The starting design was a nanobody that sat with all three CDR loops against a patch of strands and loops on a CatB-related O-acetyltransferase from Negativicutes. Every structure and outcome here was computed, and none has been tested in the lab.

Target sequence: MNNYISENDREIIIGNDVWIGAGCIIFEGVTIGDGAVVAAGSVITKDVPPYAVIGGVNRILKYRFSKDIIEKLLKIQWWNWDDEKIRENVVLMQDVEAFIAKNYNE

Starting nanobody: QVQLVESGGGLVQPRGSLRLSCAASGFTSSTLEISWYRQAPGKEREMVSTINIDSGETNYSDSVKGRFTISRDNAKNTVYLHMNSLKPEDTAVYYCNALSIDEFPWGQGTQVTVSS

Predicted complex (target, then binder):
């Protein structure tokens, strides 16, 4: 019996702040980037960029935020904060521009 | 839950035209894409056409490019598939699908039969 052959072909890597809808099929070796959303019933055979909303068979349907906002969120990496800091900011996270204005320093 | 009803199928002669309708009970604010699929007897369901709700971008399978057009009437919450230059190979049950983050409901399907 042959296993699928490459060093990383069998591993699925799922980033932080990812949502995966019901009934999805995600192939071995795929990386789903931070902040991505995989719509219900999707078949994902290629890597998903950060903050992309993807559906169907590998179709990027939109991005959650502008390119500038995405770059800042990837530098902030709020998912690495301790629980208290996350809790203090959770309401503000509903307003991404205000969240970035408060927490982005470079 | 969104309910989808396809209509407009029927018997048609080759090189004829049909317009299929996909009516929703109400597209939700989370609807990302509306698609038409078809399934011929003994074959897998295949994508025919898609329309992205936000951008309006449309896509077509190679087998229908130049012959079929997908369109949307926002006032009626209805998506259409305008089928021209029909061929016997287009004979299938046609389904619409509404893709969202958390669900992807299908309609019951409408039969299209292109006589030989």
């Amino acid at each position: 019996m042959n296993n699928y052959i490459s060093e990383n072909d069998r591993e699925i890597i799922i980033g932080n702040d990812v949502w995966i809808g019901a009934g999805c099929i995600i192939f071995e070796g795929v990386t789903i980037g931070d902040g991505a959303v995989v719509a219900a019933g999707s078949v994902i055979t290629k890597d998903v960029p950060p903050y992309a909303v993807i559906g169907g068979v590998n179709r990027i349907l939109k991005y959650r935020f502008s390119k500038d906002i995405i770059e800042k969120l990837l530098k902030i990496q709020w998912w690495n904060w301790d629980d208290e800091k996350i809790r203090e900011n959770v309401v503000l996270m509903q307003d991404v521009e205000a969240f970035i204005a408060k927490n982005y320093n470079e | 839950q969104v309910q989808l009803v396809e209509s407009g199928g029927g018997l048609v002669q080759p090189r004829g035209s049909l317009r299929l309708s996909c009516a929703a009970s109400g597209f939700t604010s989370s609807t990302l894409e509306i698609s038409w699929y078809r399934q011929a007897p003994g074959k897998e369901r295949e994508m025919v056409s898609t329309i992205n709700i936000d951008s309006g971008e449309t896509n077509y399978s190679d087998s229908v490019k130049g012959r079929f057009t997908i369109s949307r009437d926002n006032a009626k919450n209805t998506v259409y598939l305008h089928m021209n230059s029909l061929k016997p190979e287009d004979t299938a049950v046609y389904y619409c699908n509404a893709l969202s983050i958390d669900e992807f409901p299908w309609g019951q399907g409408t039969q299209v039969t292109v006589s030989s």

Residues are numbered sequentially along each chain, not by an antibody scheme. In the binder's CDR1, Leu32 rested on the target's Val53 and Leu61, and Glu33 formed a salt bridge with the target's Arg59. In CDR2, Asn52 hydrogen-bonded to the target's backbone at Leu61, while Asp54 paired with its Lys62. In CDR3, Leu99 lay against the target's Ala39 and Ile101 against its Trp19 and Val37. The backbones of binder Ser100 and Ile101 hydrogen-bonded to that of target Ala40.

The first variant, S35R, replaced a CDR1 serine that had no lasting contact with the target. The predicted verdict was an impaired binder. No reliable binding arrangement emerged, perhaps because a long, positive side chain was hard to accommodate near the target's Arg59.

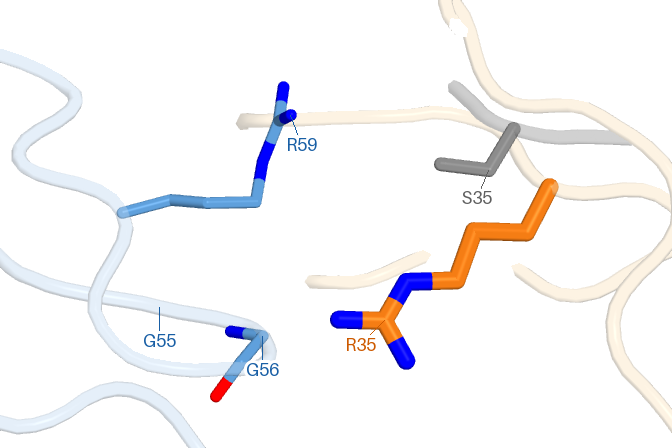
S35R is shown with the old side chain in gray, the new one in orange, and target residues Gly55, Gly56 and Arg59 in blue. The close-ups each come from a single predicted structure, whose polar contacts are dashed; only those that persist from model to model count as bonds in the text.

S35T changed the same unengaged serine to threonine. As a result, predicted affinity was neither gained nor lost, and the starting design remained the running best. Threonine also made no steady contact, which may explain the tolerance. Elsewhere, binder Asp54 traded its salt bridge with target Lys62 for simple packing.

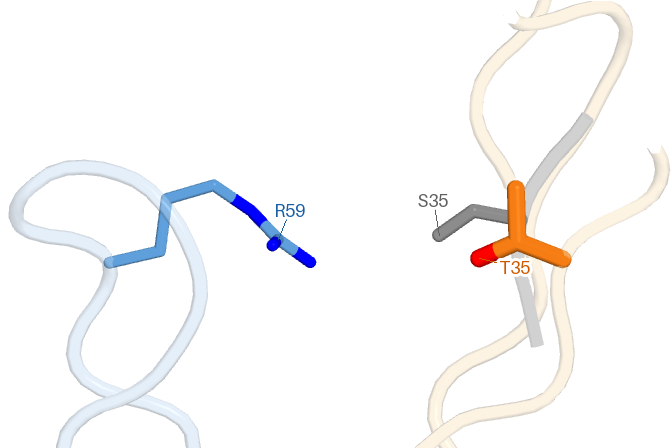
S35T is shown with the target's Arg59.

N52I put isoleucine in place of the CDR2 asparagine that bonded to the target's Leu61 backbone. For this binder, modelled association was on par with the running best, and the mutation was not kept. Ile52 leaned against Leu61, so nonpolar contact may have offset the lost hydrogen bond. Binder Asp54 again went from a salt bridge to packing with target Lys62.

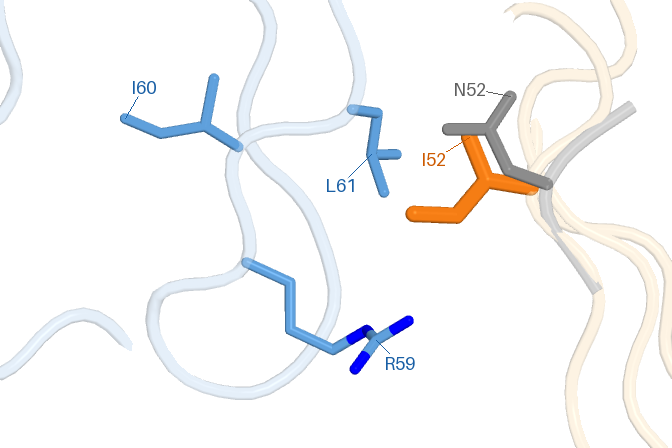
N52I is shown with the target's Arg59, Ile60 and Leu61.

D102Y swapped a CDR3 aspartate that only grazed the target's Ala40 for tyrosine. Following this mutation, predicted binding was enhanced, and the variant became the running best. Tyr102 settled against the target's Trp19, suggesting that a longer side chain made better use of this spot. Binder Asp54 made the same switch at target Lys62 as in the two neutral variants, so that was unlikely to explain the gain.

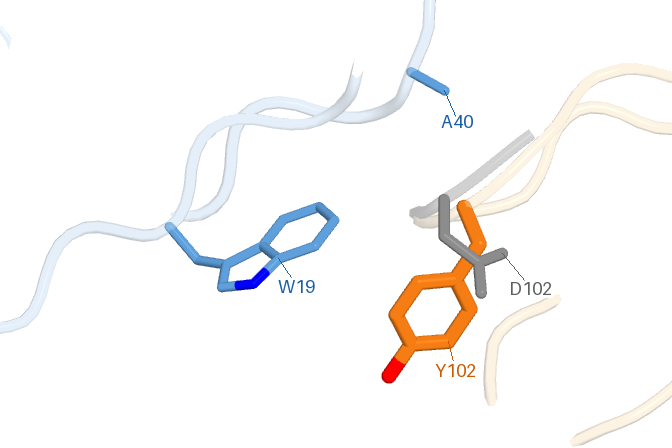
D102Y is shown with the target's Trp19 and Ala40.

S100V altered a CDR3 serine that now just brushed the target's Ala39 and Ala40. The computed verdict was a severely impaired binder, with no convincing placement on the target. Such light contacts do not explain the loss, though branched valine may have disturbed the loop's shape.

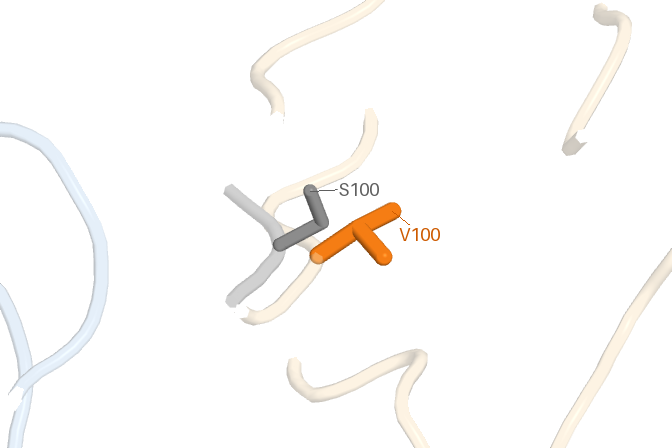
S100V is shown with no target residue near enough to draw.

I101F put an aromatic ring where the CDR3 isoleucine met the target's Trp19 and Val37 and bonded, backbone to backbone, with its Ala40. As a result, predicted affinity fell. The bound arrangement became uncertain, possibly because phenylalanine was too broad for the space.

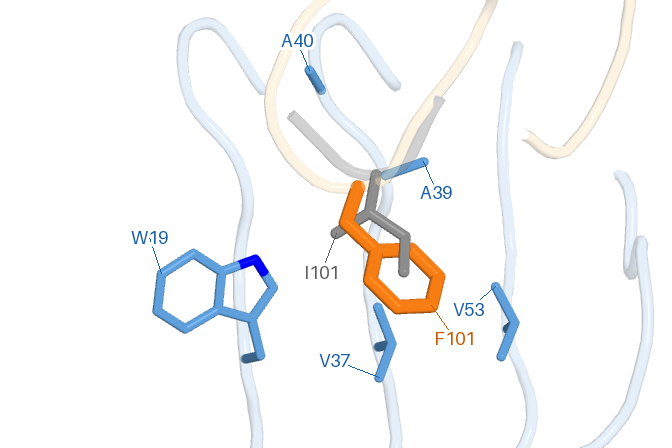
I101F is shown with the target's Trp19, Val37, Ala39, Ala40 and Val53.

L99I moved the branch point of a CDR3 side chain that, in the running best, lay against the target's Ala39 and Gly55. For this binder, modelled association was favored over the running best, and L99I was carried forward with D102Y. Ile99 kept only the Gly55 contact, but binder Ser100 regained its backbone hydrogen bond to target Ala40, and binder Glu33 gained packing against target Leu61. The benefit may have come from seating the surrounding residues better.

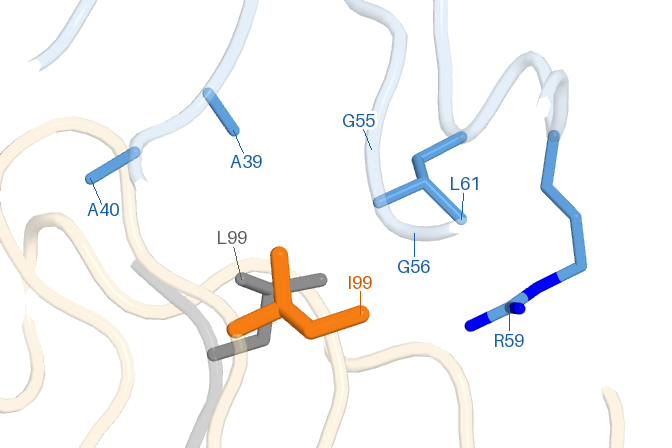
L99I is shown with the target's Ala39, Ala40, Gly55, Gly56, Arg59 and Leu61.

L32M replaced the CDR1 leucine resting on the target's Val53 and Leu61 with methionine. Following this mutation, predicted binding was sharply reduced. The nanobody could not be placed with confidence. Methionine is also hydrophobic, so leucine's branched shape probably mattered.

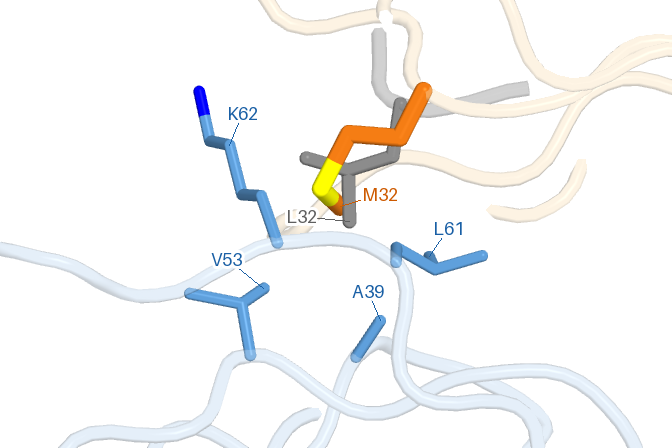
L32M is shown with the target's Ala39, Val53, Leu61 and Lys62.

L32G removed that same side chain from the target's Val53 and Leu61 altogether. The predicted verdict was a greatly impaired binder. No dependable complex emerged, plausibly because glycine left the hydrophobic patch uncovered and loosened the loop.

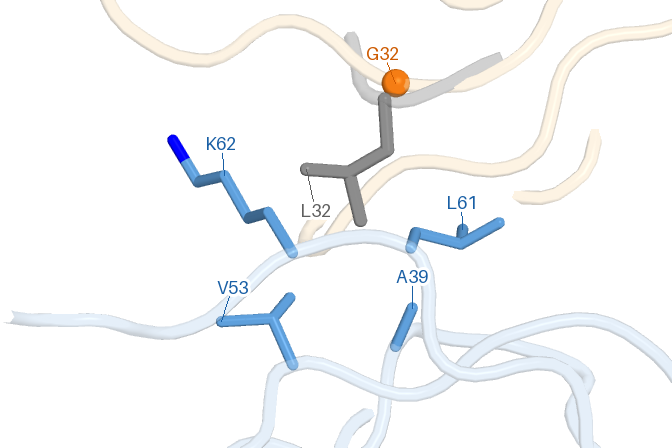
L32G is overlaid on the earlier design's pose, with the target's Ala39, Val53, Leu61 and Lys62.

N52W brought tryptophan to the CDR2 position that hydrogen-bonded to the target's Leu61 backbone. As a result, much of the expected affinity was lost, and the binding mode was unresolved. Since isoleucine had been tolerated, bulk was a likelier cause than the missing hydrogen bond.

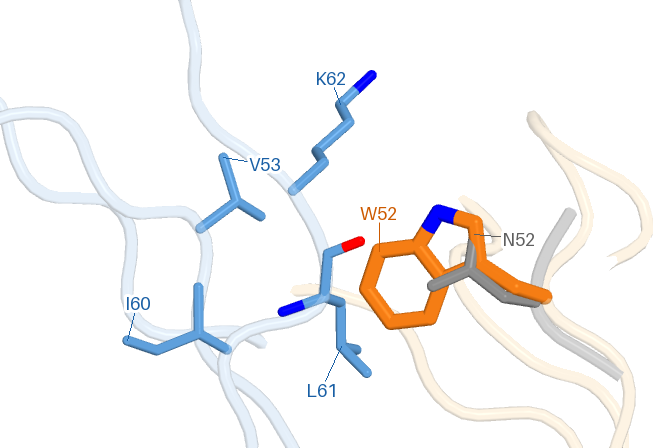
N52W is overlaid on the earlier design's pose, with the target's Val53, Ile60, Leu61 and Lys62.

E33W replaced the CDR1 glutamate that paired with the target's Arg59 and touched its Leu61. For this binder, modelled association was strongly disfavored relative to the running best. No trustworthy placement was found. Tryptophan cannot form the salt bridge, and its large ring may also have crowded the site.

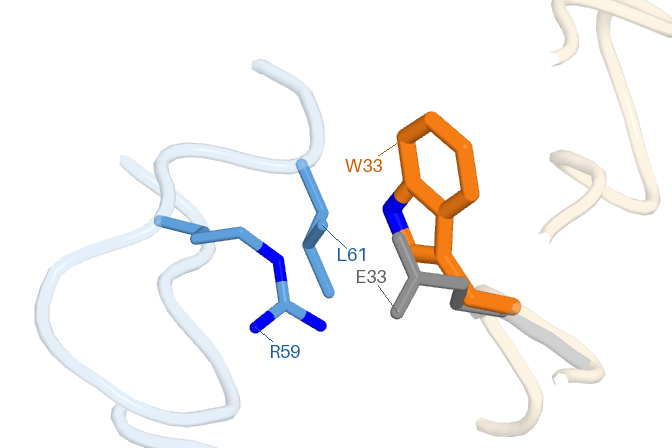
E33W is overlaid on the earlier design's pose, with the target's Arg59 and Leu61.

Y102N exchanged the CDR3 tyrosine lying on the target's Trp19 for asparagine. Following this mutation, predicted binding was reduced. Asn102 only skimmed the target's Trp19 and Ala40. Like the original aspartate, it may have been too short.

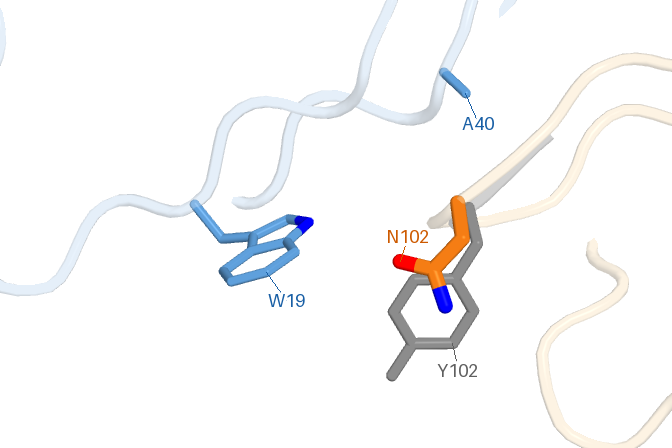
Y102N is shown with the target's Trp19 and Ala40.

L32T set threonine where the CDR1 leucine met the target's Val53 and Leu61. The computed verdict was a much weaker binder, without a well-defined position on the target. Threonine is shorter and more polar, and together with methionine and glycine it pointed to a need for leucine's particular fit.

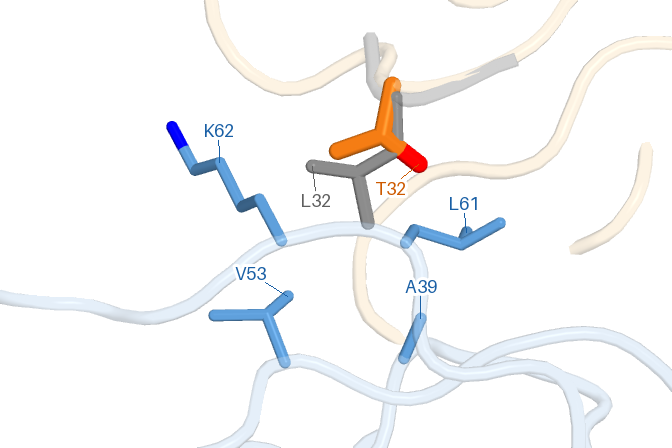
L32T is overlaid on the earlier design's pose, with the target's Ala39, Val53, Leu61 and Lys62.

F104N changed a CDR3 phenylalanine that pressed against the target's Ala40 and Gly41 to asparagine. As a result, predicted affinity rose, and F104N joined the running best. Asn104 retained only the Gly41 contact. The contacts alone do not explain the gain, though a smaller polar residue may have suited the backbone of this target loop.

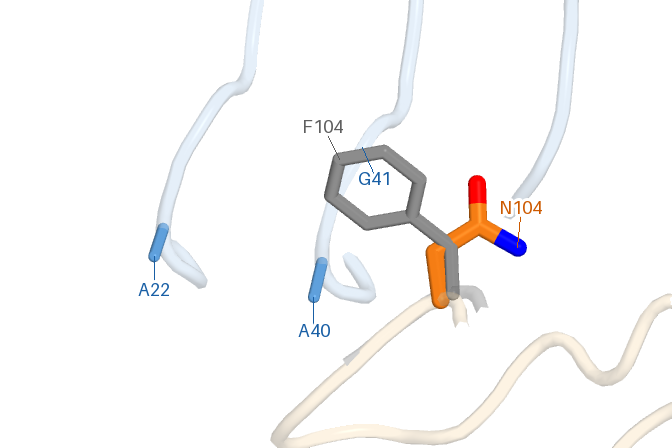
F104N is shown with the target's Ala22, Ala40 and Gly41.

Y102E substituted glutamate for the CDR3 tyrosine on the target's Trp19. For this binder, modelled association was about level with the running best, and tyrosine stayed. Glu102 made only a glancing contact with the target's Ala40, so ring packing was evidently not essential, at least with Asn104 present. Length might have mattered, but the contacts leave it unclear why glutamate held up where asparagine had not.

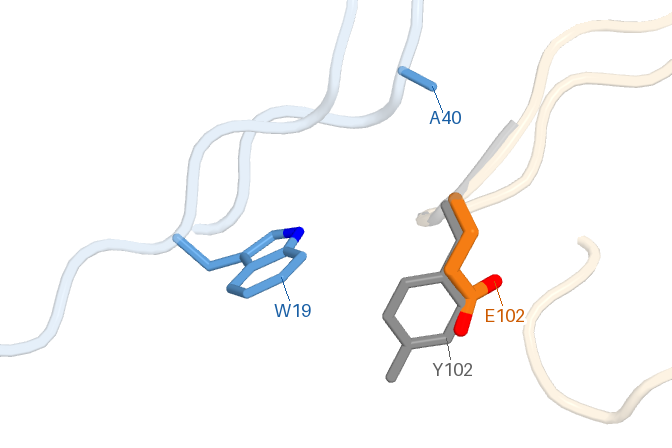
Y102E is shown with the target's Trp19 and Ala40.

E33L put leucine in place of the CDR1 glutamate that bridged to the target's Arg59 and lay beside its Leu61. Following this mutation, predicted binding was reduced. Leu33 touched both target residues but could not pair with the charge, suggesting that packing was no substitute for the salt bridge.

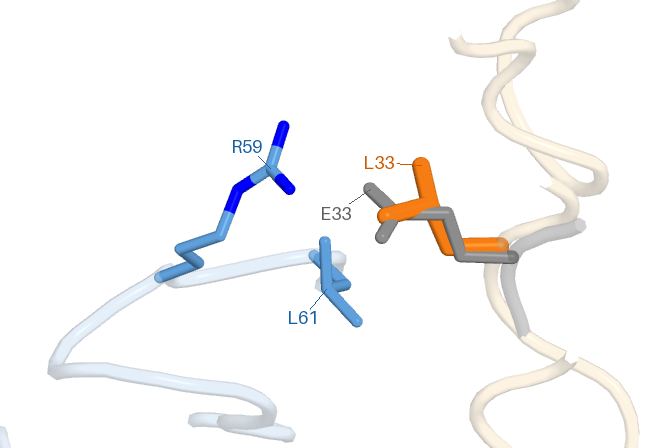
E33L is shown with the target's Arg59 and Leu61.

D54Q turned the CDR2 aspartate resting against the target's Lys62 into a longer, neutral glutamine. The predicted verdict was an impaired binder. Gln54 still touched Lys62, so the contacts offered no clear cause. Aspartate's charge may have attracted the lysine even without a salt bridge.

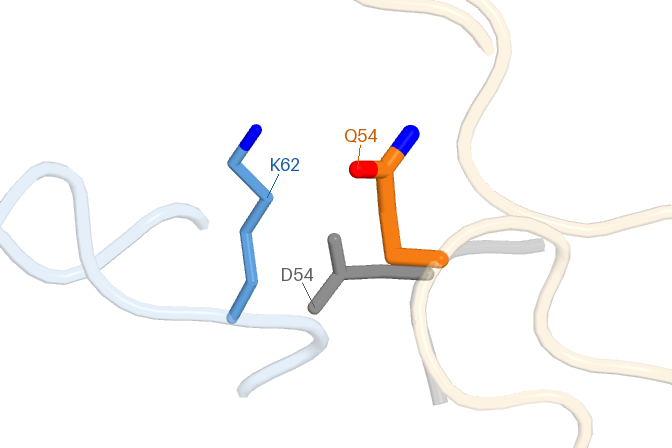
D54Q is shown with the target's Lys62.

The best design overall carried L99I, D102Y and F104N, all in CDR3. It was predicted to bind far better than the starting nanobody, although confidence in its modelled interface was only moderate.

Final nanobody: QVQLVESGGGLVQPRGSLRLSCAASGFTSSTLEISWYRQAPGKEREMVSTINIDSGETNYSDSVKGRFTISRDNAKNTVYLHMNSLKPEDTAVYYCNAISIYENPWGQGTQVTVSS

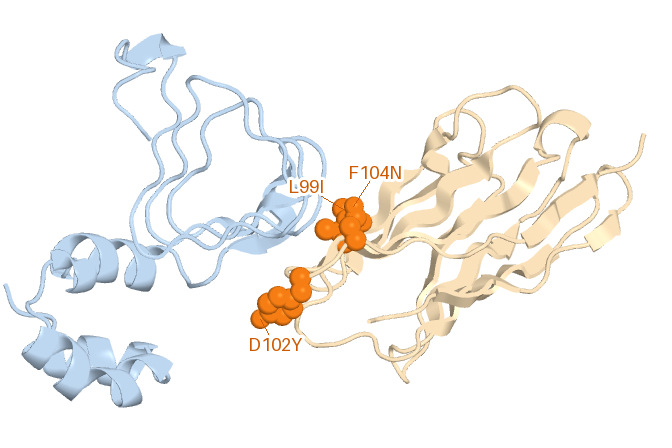
The final complex is shown with the target in pale blue, the binder in pale orange, and the side chains changed by L99I, D102Y and F104N as orange spheres.

Against this target, the predictions favor a closely fitted hydrophobic core with acidic residues facing nearby positive charges. In CDR1, that means Leu32 on the target's Val53 and Leu61, and Glu33 paired with its Arg59. In CDR2, they favor a modestly sized asparagine or isoleucine at position 52, and Asp54 beside the target's Lys62.

In CDR3, they favor Ile99 over the target's Gly55, a small Ser100, and Ile101 on the target's Trp19 and Val37, with the loop's backbone bonded to target Ala40. Binder position 102 does well with tyrosine against target Trp19, though glutamate is comparable, and position 104 prefers asparagine to phenylalanine beside target Gly41. The binder changes to avoid, according to the predictions, are replacing Leu32, removing the negative charge at 33 or 54, introducing large side chains at 33, 35, 52 or 101, and placing valine at 100.